The target is immunodominant antigen B from Staphylococcus.

Target sequence: MKKFAKAMVVGGITLGTVLGFNVTEHNGVSNEAHAQTQTSQGYHYHYQGYTKSGGEFVLNHTFYKALKAGNVTFNGIKVNDQYQNGTSTTTKYDQTFNQVKGNTAAMIDFKVAPKKVSLEQVKDVYGDHYQYQQPLSKKQADKTEGLYGYTVGKGHITFHVTDGYVDHVTVS

Starting binder sequence: DEVERLESKLGDTDTTLEIRDGLAYLRLVSENSEIEIIVPVNADSNQIYLAVREALNKHPEFKEYFHIIYRVLFLQLKQ

The two are predicted to dock like this:
């Protein structure tokens, strides 16, 4: 009987794929991600292009689930804190990658468009269990400013917020 | 160079950043522990990452703050 062979194929190889993406093509190139699938091995999300003219993809629930599974890719580079064997910084499009080795990196830093992603939208998707850091130049917390860090399963995302809107993101 | 000093809080942890002699000194002080992370002001993001990782490997009580600490340094040094 082929039970073990089928189980090994299902466990390691068989993937269910749900394709979805938003594509924005403009002067200066602004971009959307290709939403990728839920599978028996987890969700995947592949982002292509520039981020500084957009950023709404971080609110996408498929992105959130892929982040939770440690399966996000930016412009062909897979990003997760587990990939700590690199030694270089690489800039690709308008994004900075840390600990780059081949097609993996431990961390990515990128800017997003002003007033596109609000702190309230972030909280709606990521919840209320964040680490908050006020700006170092401030003695009193103003919760419309600062860093909002989220641990999401195997992933981590930190939002830099100014006047209630995200302007910079770190993913690892 | 002139000493620059910034202060804030990270949860219940007092956070200070001092810049002197081409180095940034980030200190985090809680009730029972403190750490100091030192990087050149011209450090690239990889150097910042490695410095924070090394410091937090020695101080696991601050491990949950890794990404915030990294981002604080990144924002202050690479703005």

All structures and effects on binding described here are computed estimates, and none has been tested by experiment.

## Step 1: N46T

Q: The parent sequence, meaning the best design so far, has Asn46 in its first helix. This residue hydrogen-bonds with the target's Thr87, Thr89 and Gln99 and rests against Ser88. What does N46T do?

A: The mutation is predicted to destabilize the complex greatly, and the binder can no longer be placed reliably. Threonine is also polar, but its short, branched side chain probably cannot reproduce the amide's hydrogen bonds.

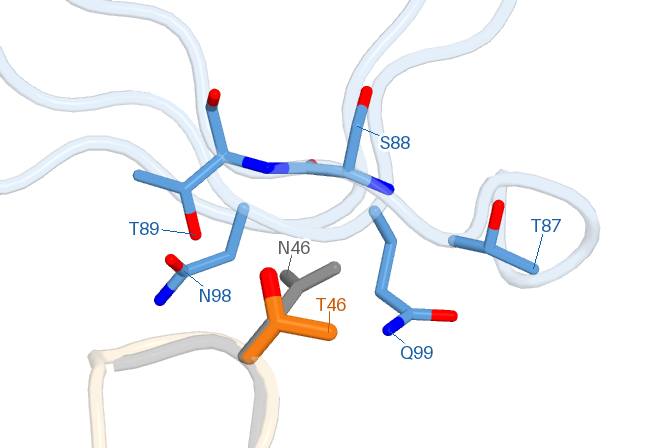
N46T laid onto the parent's pose near Thr87, Ser88, Thr89 and Gln99, with the old side chain gray, the new one orange and target residues blue. Throughout, dashed lines are the polar contacts of just the one model drawn; only those that persist from model to model count as bonds in the text.

## Step 2: L6A

Q: Leu6, in the binder's first strand, lies against the target's Leu136. What happens when L6A shortens it?

A: The score is essentially unchanged, so the parent stays. Ala6 still reaches Leu136, suggesting that a full leucine is unnecessary. Nearby, the binder's Lys9 gains a backbone hydrogen bond with the target's Gln134, while its Glu64 loses one to Gln131.

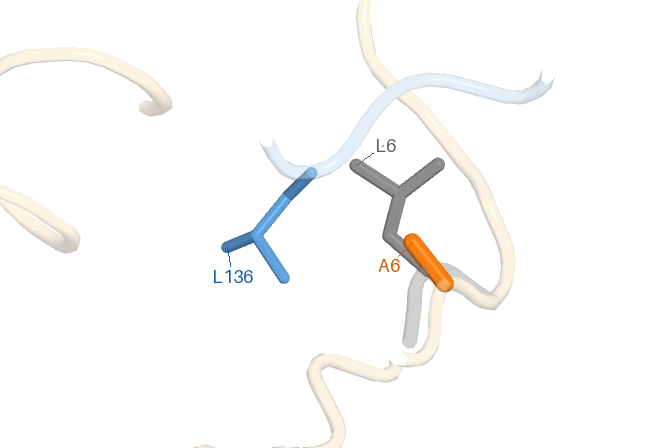
L6A beside the target's Leu136, with the old binder laid onto the new pose.

## Step 3: E7F

Q: Glu7, in the same strand, shares a backbone hydrogen bond with the target's Leu136 and a salt bridge with Lys139. How does E7F fare?

A: Predicted stability hardly moves, and the mutation is dropped. Phe7 only grazes the target from Pro135 to Lys139. The salt bridge may be too exposed to matter much, or a new backbone bond between the binder's Lys9 and the target's Gln134 may compensate.

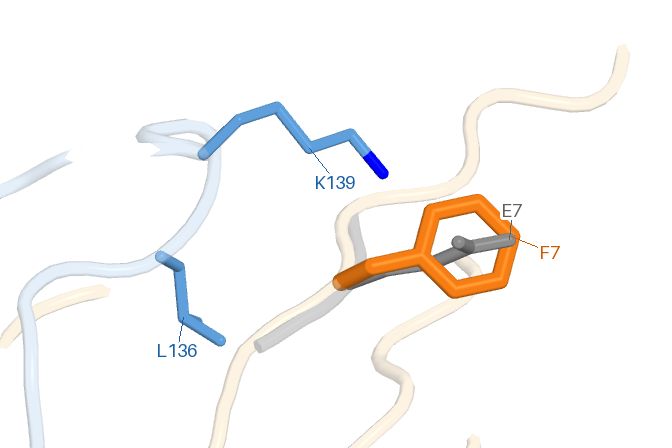
E7F with the target's Leu136 and Lys139.

## Step 4: Q76P

Q: Gln76, near the end of the binder's second helix, leans on the target's Leu136. What follows from Q76P?

A: Variant and parent are about level by the score, and the parent remains. Pro76 makes only faint contact with Leu136, while the binder's His67 picks up the target's Ile157 and Thr158. Proline disrupts helices, but so near the chain's end there is presumably little to disrupt.

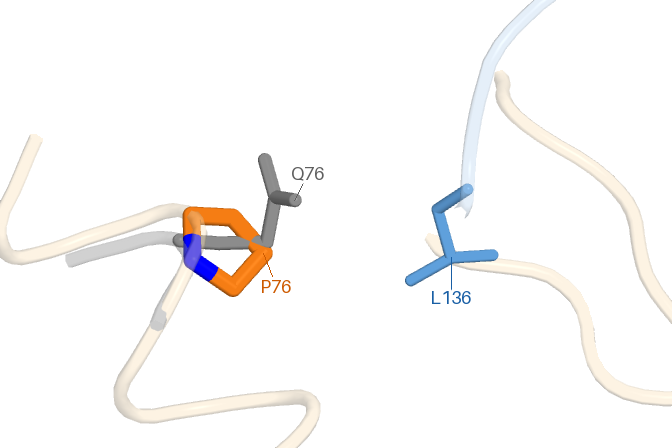
Q76P next to the target's Leu136.

## Step 5: Y70E

Q: Tyr70, in the second helix, hydrogen-bonds to the target's Asn98 and Asp109 and lies against Met107 and Asp109. What is the effect of Y70E?

A: The variant is far inferior by the score, with no dependable binding pose. Glutamate removes the ring and would bring a negative charge close to Asp109, so lost packing and repulsion probably both contribute.

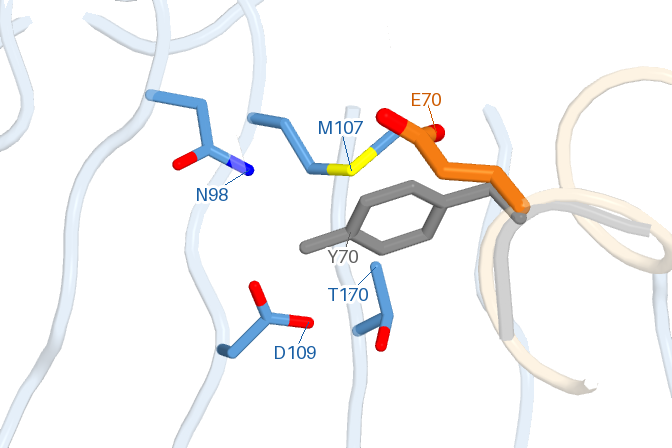
Y70E laid onto the parent's pose among the target's Asn98, Met107, Asp109 and Thr170.

## Step 6: D44V

Q: Asp44, in the loop just before the binder's first helix, only brushes the target's Thr89. What does D44V bring?

A: It is predicted to destabilize the complex severely, leaving the binder's position uncertain. So faint a contact does not explain this. Aspartate often caps the start of a helix, which valine cannot do, so the cause may lie within the binder.

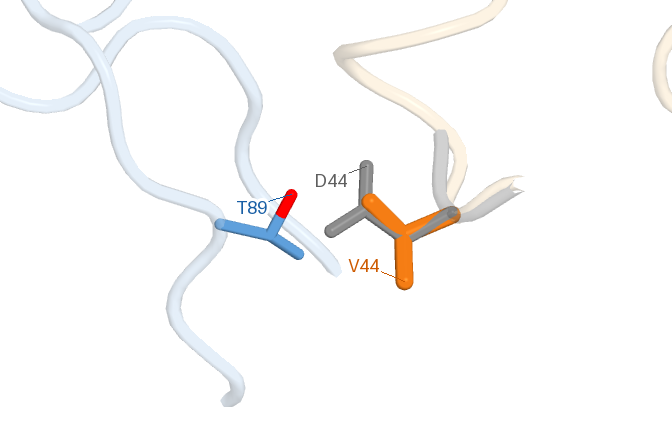
D44V laid onto the parent's pose near the target's Thr89.

## Step 7: E64K

Q: Glu64, in the loop before the second helix, hydrogen-bonds through its backbone to the target's Gln131. What happens when E64K reverses the charge?

A: A large destabilization is predicted, and no convincing arrangement of the two proteins emerges. Lysine could make the same backbone bond, so the contact offers no explanation. The charge itself may matter, to the target or to the binder's own fold.

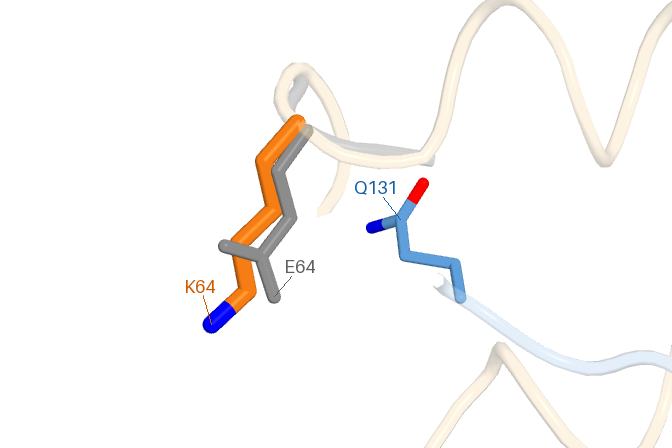
E64K laid onto the parent's pose by the target's Gln131.

## Step 8: V72M

Q: Val72, in the second helix, sits against the target's Gln133 and Leu136. How does the complex respond to V72M?

A: By the score, the variant is much inferior, and its placement is unreliable. Both residues are hydrophobic, so shape is the likelier cause: the longer methionine may not fit where valine does.

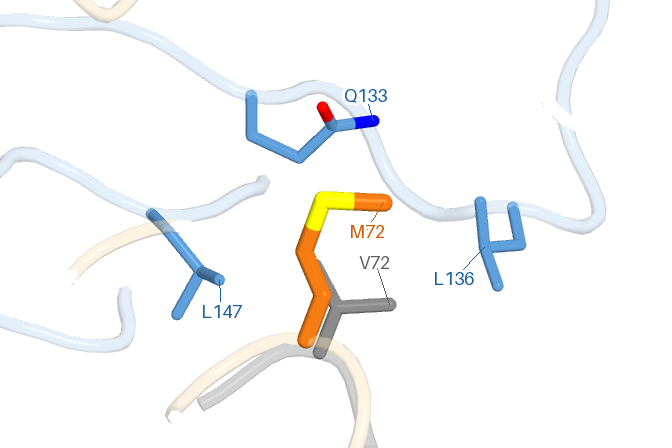
V72M laid onto the parent's pose with the target's Gln133, Leu136 and Leu147.

## Step 9: L50F

Q: Leu50, in the first helix, touches the target's Gln99. What comes of L50F?

A: This mutation is expected to destabilize the complex sharply, and the model finds no trustworthy pose. A broad, rigid ring may crowd Gln99 or neighboring binder residues, although this is hard to confirm without a reliable structure.

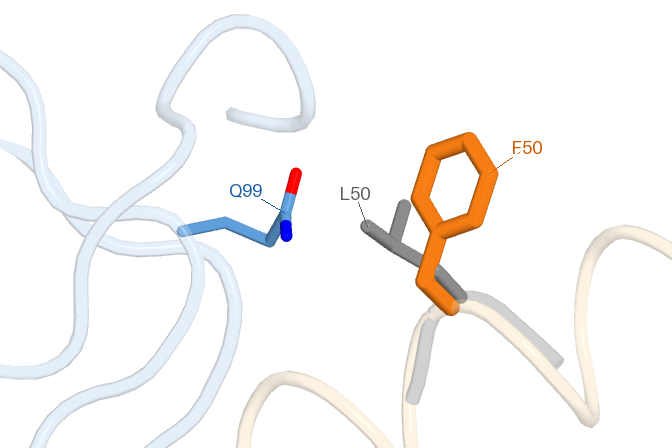
L50F laid onto the parent's pose beside the target's Gln99.

## Step 10: R53N

Q: Arg53, further along the first helix, lies against the target's Gln84 and hydrogen-bonds to it. Where does R53N lead?

A: It leads to a design far inferior by the score, with no settled position on the target. Asparagine can form hydrogen bonds but is probably too short to reach this target loop. It also lacks arginine's charge and is less suited to a helix.

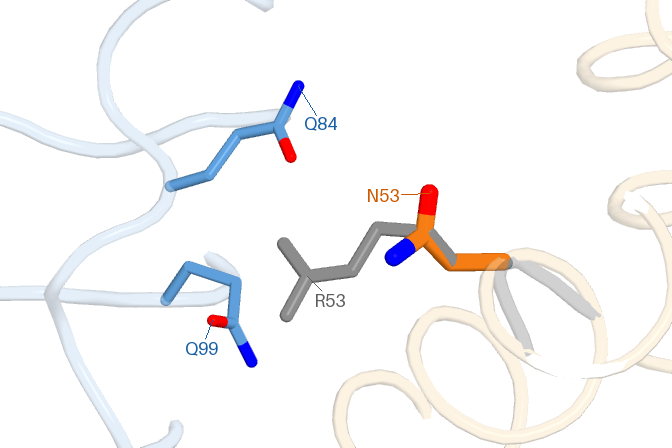
R53N laid onto the parent's pose with the target's Gln84 and Gln99.

## Step 11: S8G

Q: Ser8, in the first strand, hydrogen-bonds to the target's Gln133 and the backbone of Gln134, and contacts Gln134 and Leu136. What happens when S8G removes the side chain?

A: The mutation is predicted to stabilize the complex substantially, and the variant becomes the parent sequence. Gly8 only skims the target from Gln133 to Leu136, but its neighbors gain contacts. The binder's Lys9 forms a backbone-to-backbone bond with Gln134, and its Leu6 reaches Ser137 and Lys138.

Glycine may let the strand settle more comfortably along this target segment. The Lys9 bond is unlikely to be the whole explanation, since it also appears with L6A and E7F without benefit.

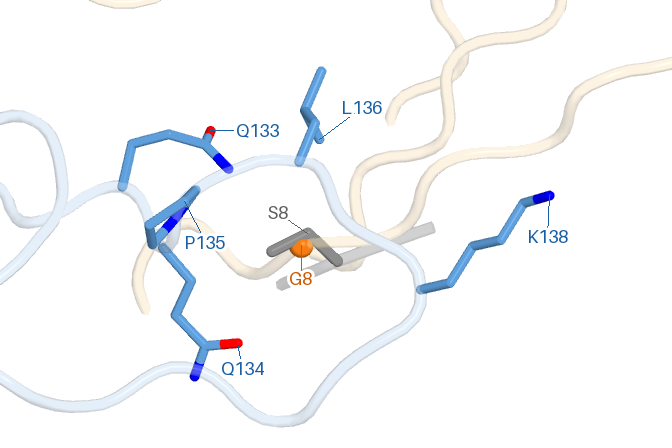
S8G along the target's Gln133, Gln134, Pro135, Leu136 and Lys138.

## Step 12: K9L

Q: The binder's Lys9 now rests against the target's Gln134 as well as pairing with its backbone. What does K9L do to the new parent?

A: The result is plainly inferior by the score and is discarded. Leu9 makes a backbone hydrogen bond to Gln133 but loses Gln134, and the binder's Leu6 lets go of Ser137 and Lys138. Lysine's slender, flexible chain seems to suit this polar edge better than a branched hydrophobic one.

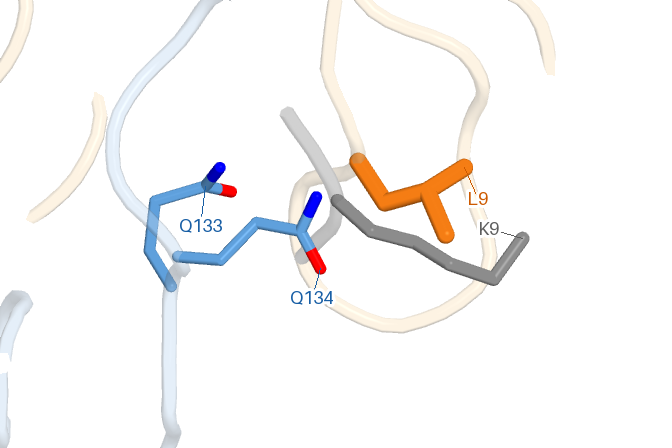
K9L with the target's Gln133 and Gln134.

## Step 13: L6K

Q: The binder's Leu6 currently touches the target's Leu136, Ser137 and Lys138. What is the outcome of L6K?

A: No appreciable change in stability is predicted, so leucine stays. Lys6 keeps only the Leu136 contact, perhaps through the hydrocarbon part of its side chain. Together with L6A, this suggests a tolerant position whose extra contacts are worth little.

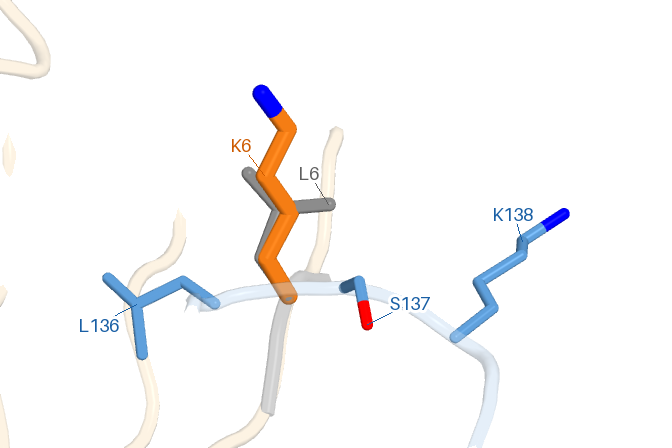
L6K near the target's Leu136, Ser137 and Lys138.

## Step 14: Y70A

Q: The binder's Tyr70 still hydrogen-bonds to the target's Asn98 and Asp109, and its contacts now include Thr170 alongside Met107. How does Y70A compare with the parent?

A: It is predicted to destabilize the complex clearly and is not kept. Ala70 has no consistent contact with the target, and the binder's Asn46 loses bonds to Thr89 and Gln99. A new salt bridge from the binder's Arg53 to Asp81 does not make up for this. Tyrosine itself thus appears valuable, and the larger drop with glutamate, on the earlier parent, fits an added charge penalty.

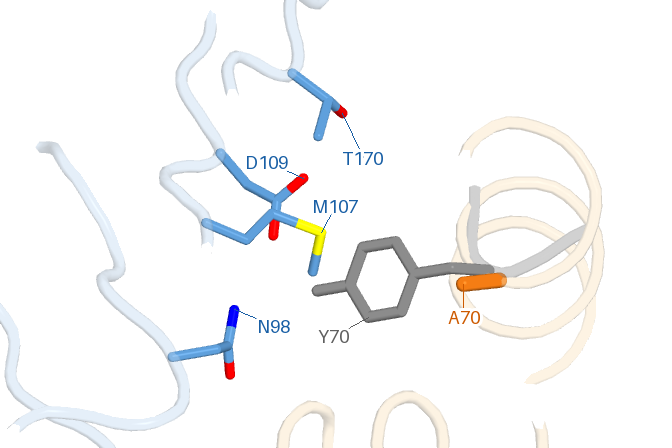
Y70A among the target's Asn98, Met107, Asp109 and Thr170.

## Step 15: R71S

Q: Arg71, in the second helix, forms a salt bridge with the target's Asp109 and lies across Leu147, Thr158 and His168. What results from R71S?

A: The variant is far superior by the score and takes over as the parent sequence. Ser71 keeps the Leu147 and Thr158 contacts and hydrogen-bonds to Thr170. Elsewhere, the binder's Asp44 gains a hydrogen bond to Thr89, while its His67 loses one to Ser172.

A small polar residue may let the helix seat better on the target's strands. Fitting a bulky, charged arginine there could cost more than its salt bridge returns.

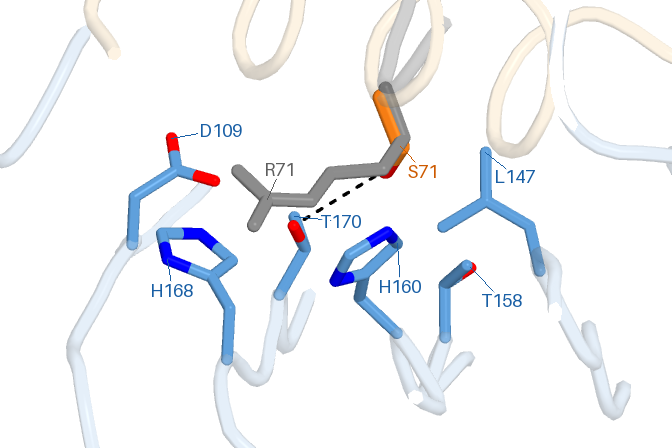
R71S with the target's Asp109, Leu147, Thr158, His168 and Thr170.

## Step 16: Q76L

Q: The binder's Gln76 still meets the target's Leu136. What difference does Q76L make?

A: Almost none is predicted, and glutamine is retained. Leu76 touches Leu136, but the binder's Val72 loses its own contact with that residue, so the two may trade off. As with proline, the identity of position 76 seems to matter little.

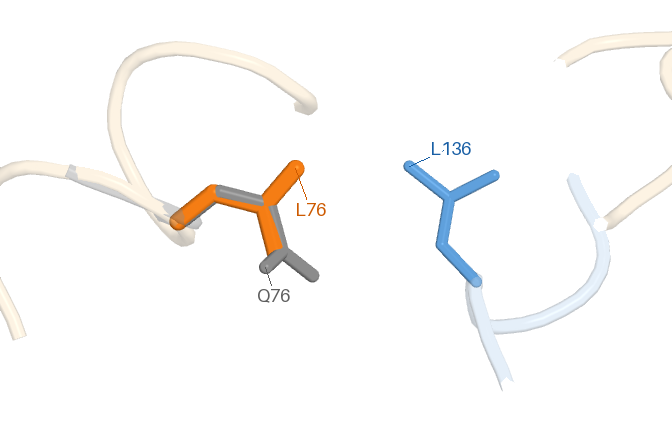
Q76L beside the target's Leu136.

## Step 17: L50Q

Q: In this parent, the binder's Leu50 has only a glancing contact with the target's Gln99. How does L50Q turn out?

A: The score stays about the same, and so does the parent. Gln50 is just as loosely engaged with Gln99. A flexible polar residue is tolerated here, which suggests that the earlier trouble with phenylalanine comes from its bulk or rigidity.

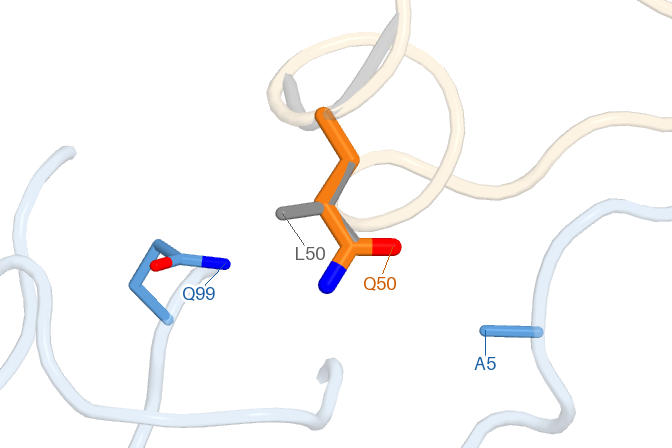
L50Q with the target's Gln99 and Ala5.

## Step 18: S45A

Q: Ser45, at the start of the binder's first helix, hydrogen-bonds to the target's Asn98. What happens when S45A takes away the hydroxyl?

A: The mutation is predicted to be roughly neutral and is not adopted. Ala45 loses the Asn98 bond but makes a backbone hydrogen bond to Thr89. That may compensate, or the serine's bond may contribute little.

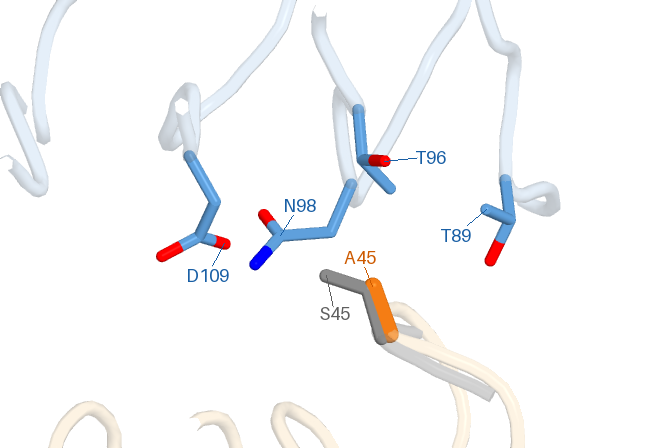
S45A near the target's Thr89, Thr96, Asn98 and Asp109.

## The resulting design

The best design carries S8G and R71S. It is far superior to the starting binder by the score, and its interface is predicted with confidence.

Final binder sequence: DEVERLEGKLGDTDTTLEIRDGLAYLRLVSENSEIEIIVPVNADSNQIYLAVREALNKHPEFKEYFHIIYSVLFLQLKQ

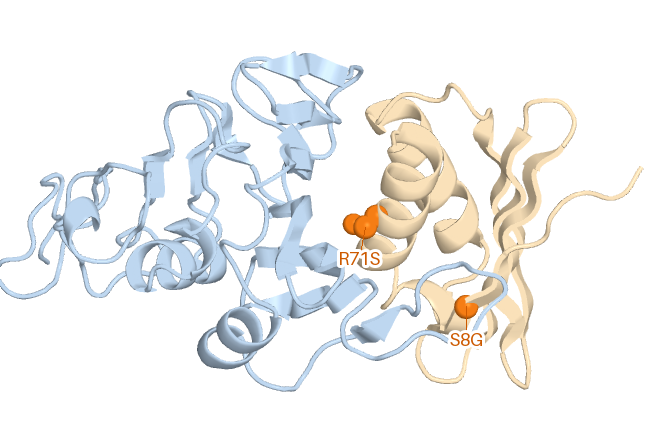
The whole final complex, with the target pale blue, the binder pale orange and the side chains that differ from the start as orange spheres.

## What this target wants from a binder

The predictions favor a second helix fitted closely to the target's strands. It needs tyrosine at 70 for the target's Asn98, Met107 and Asp109, a small polar serine at 71 facing Leu147, Thr158 and Thr170, and a compact valine at 72 against Gln133 and Leu136.

In the first helix, they favor the amide of Asn46 for the target's Thr87, Thr89 and Gln99, and the long reach of Arg53 for Gln84. Along the binder's first strand, Gly8 and Lys9 suit the target segment around Gln134. The binder's acidic loop residues Asp44 and Glu64 are best kept, although their contacts do not show why.

Binder positions 6, 7, 45 and 76 tolerate the substitutions tried. The models argue against added bulk at 50 or 72, arginine at 71, leucine at 9 and loss of the ring at 70, especially if a negative charge takes its place beside the target's Asp109.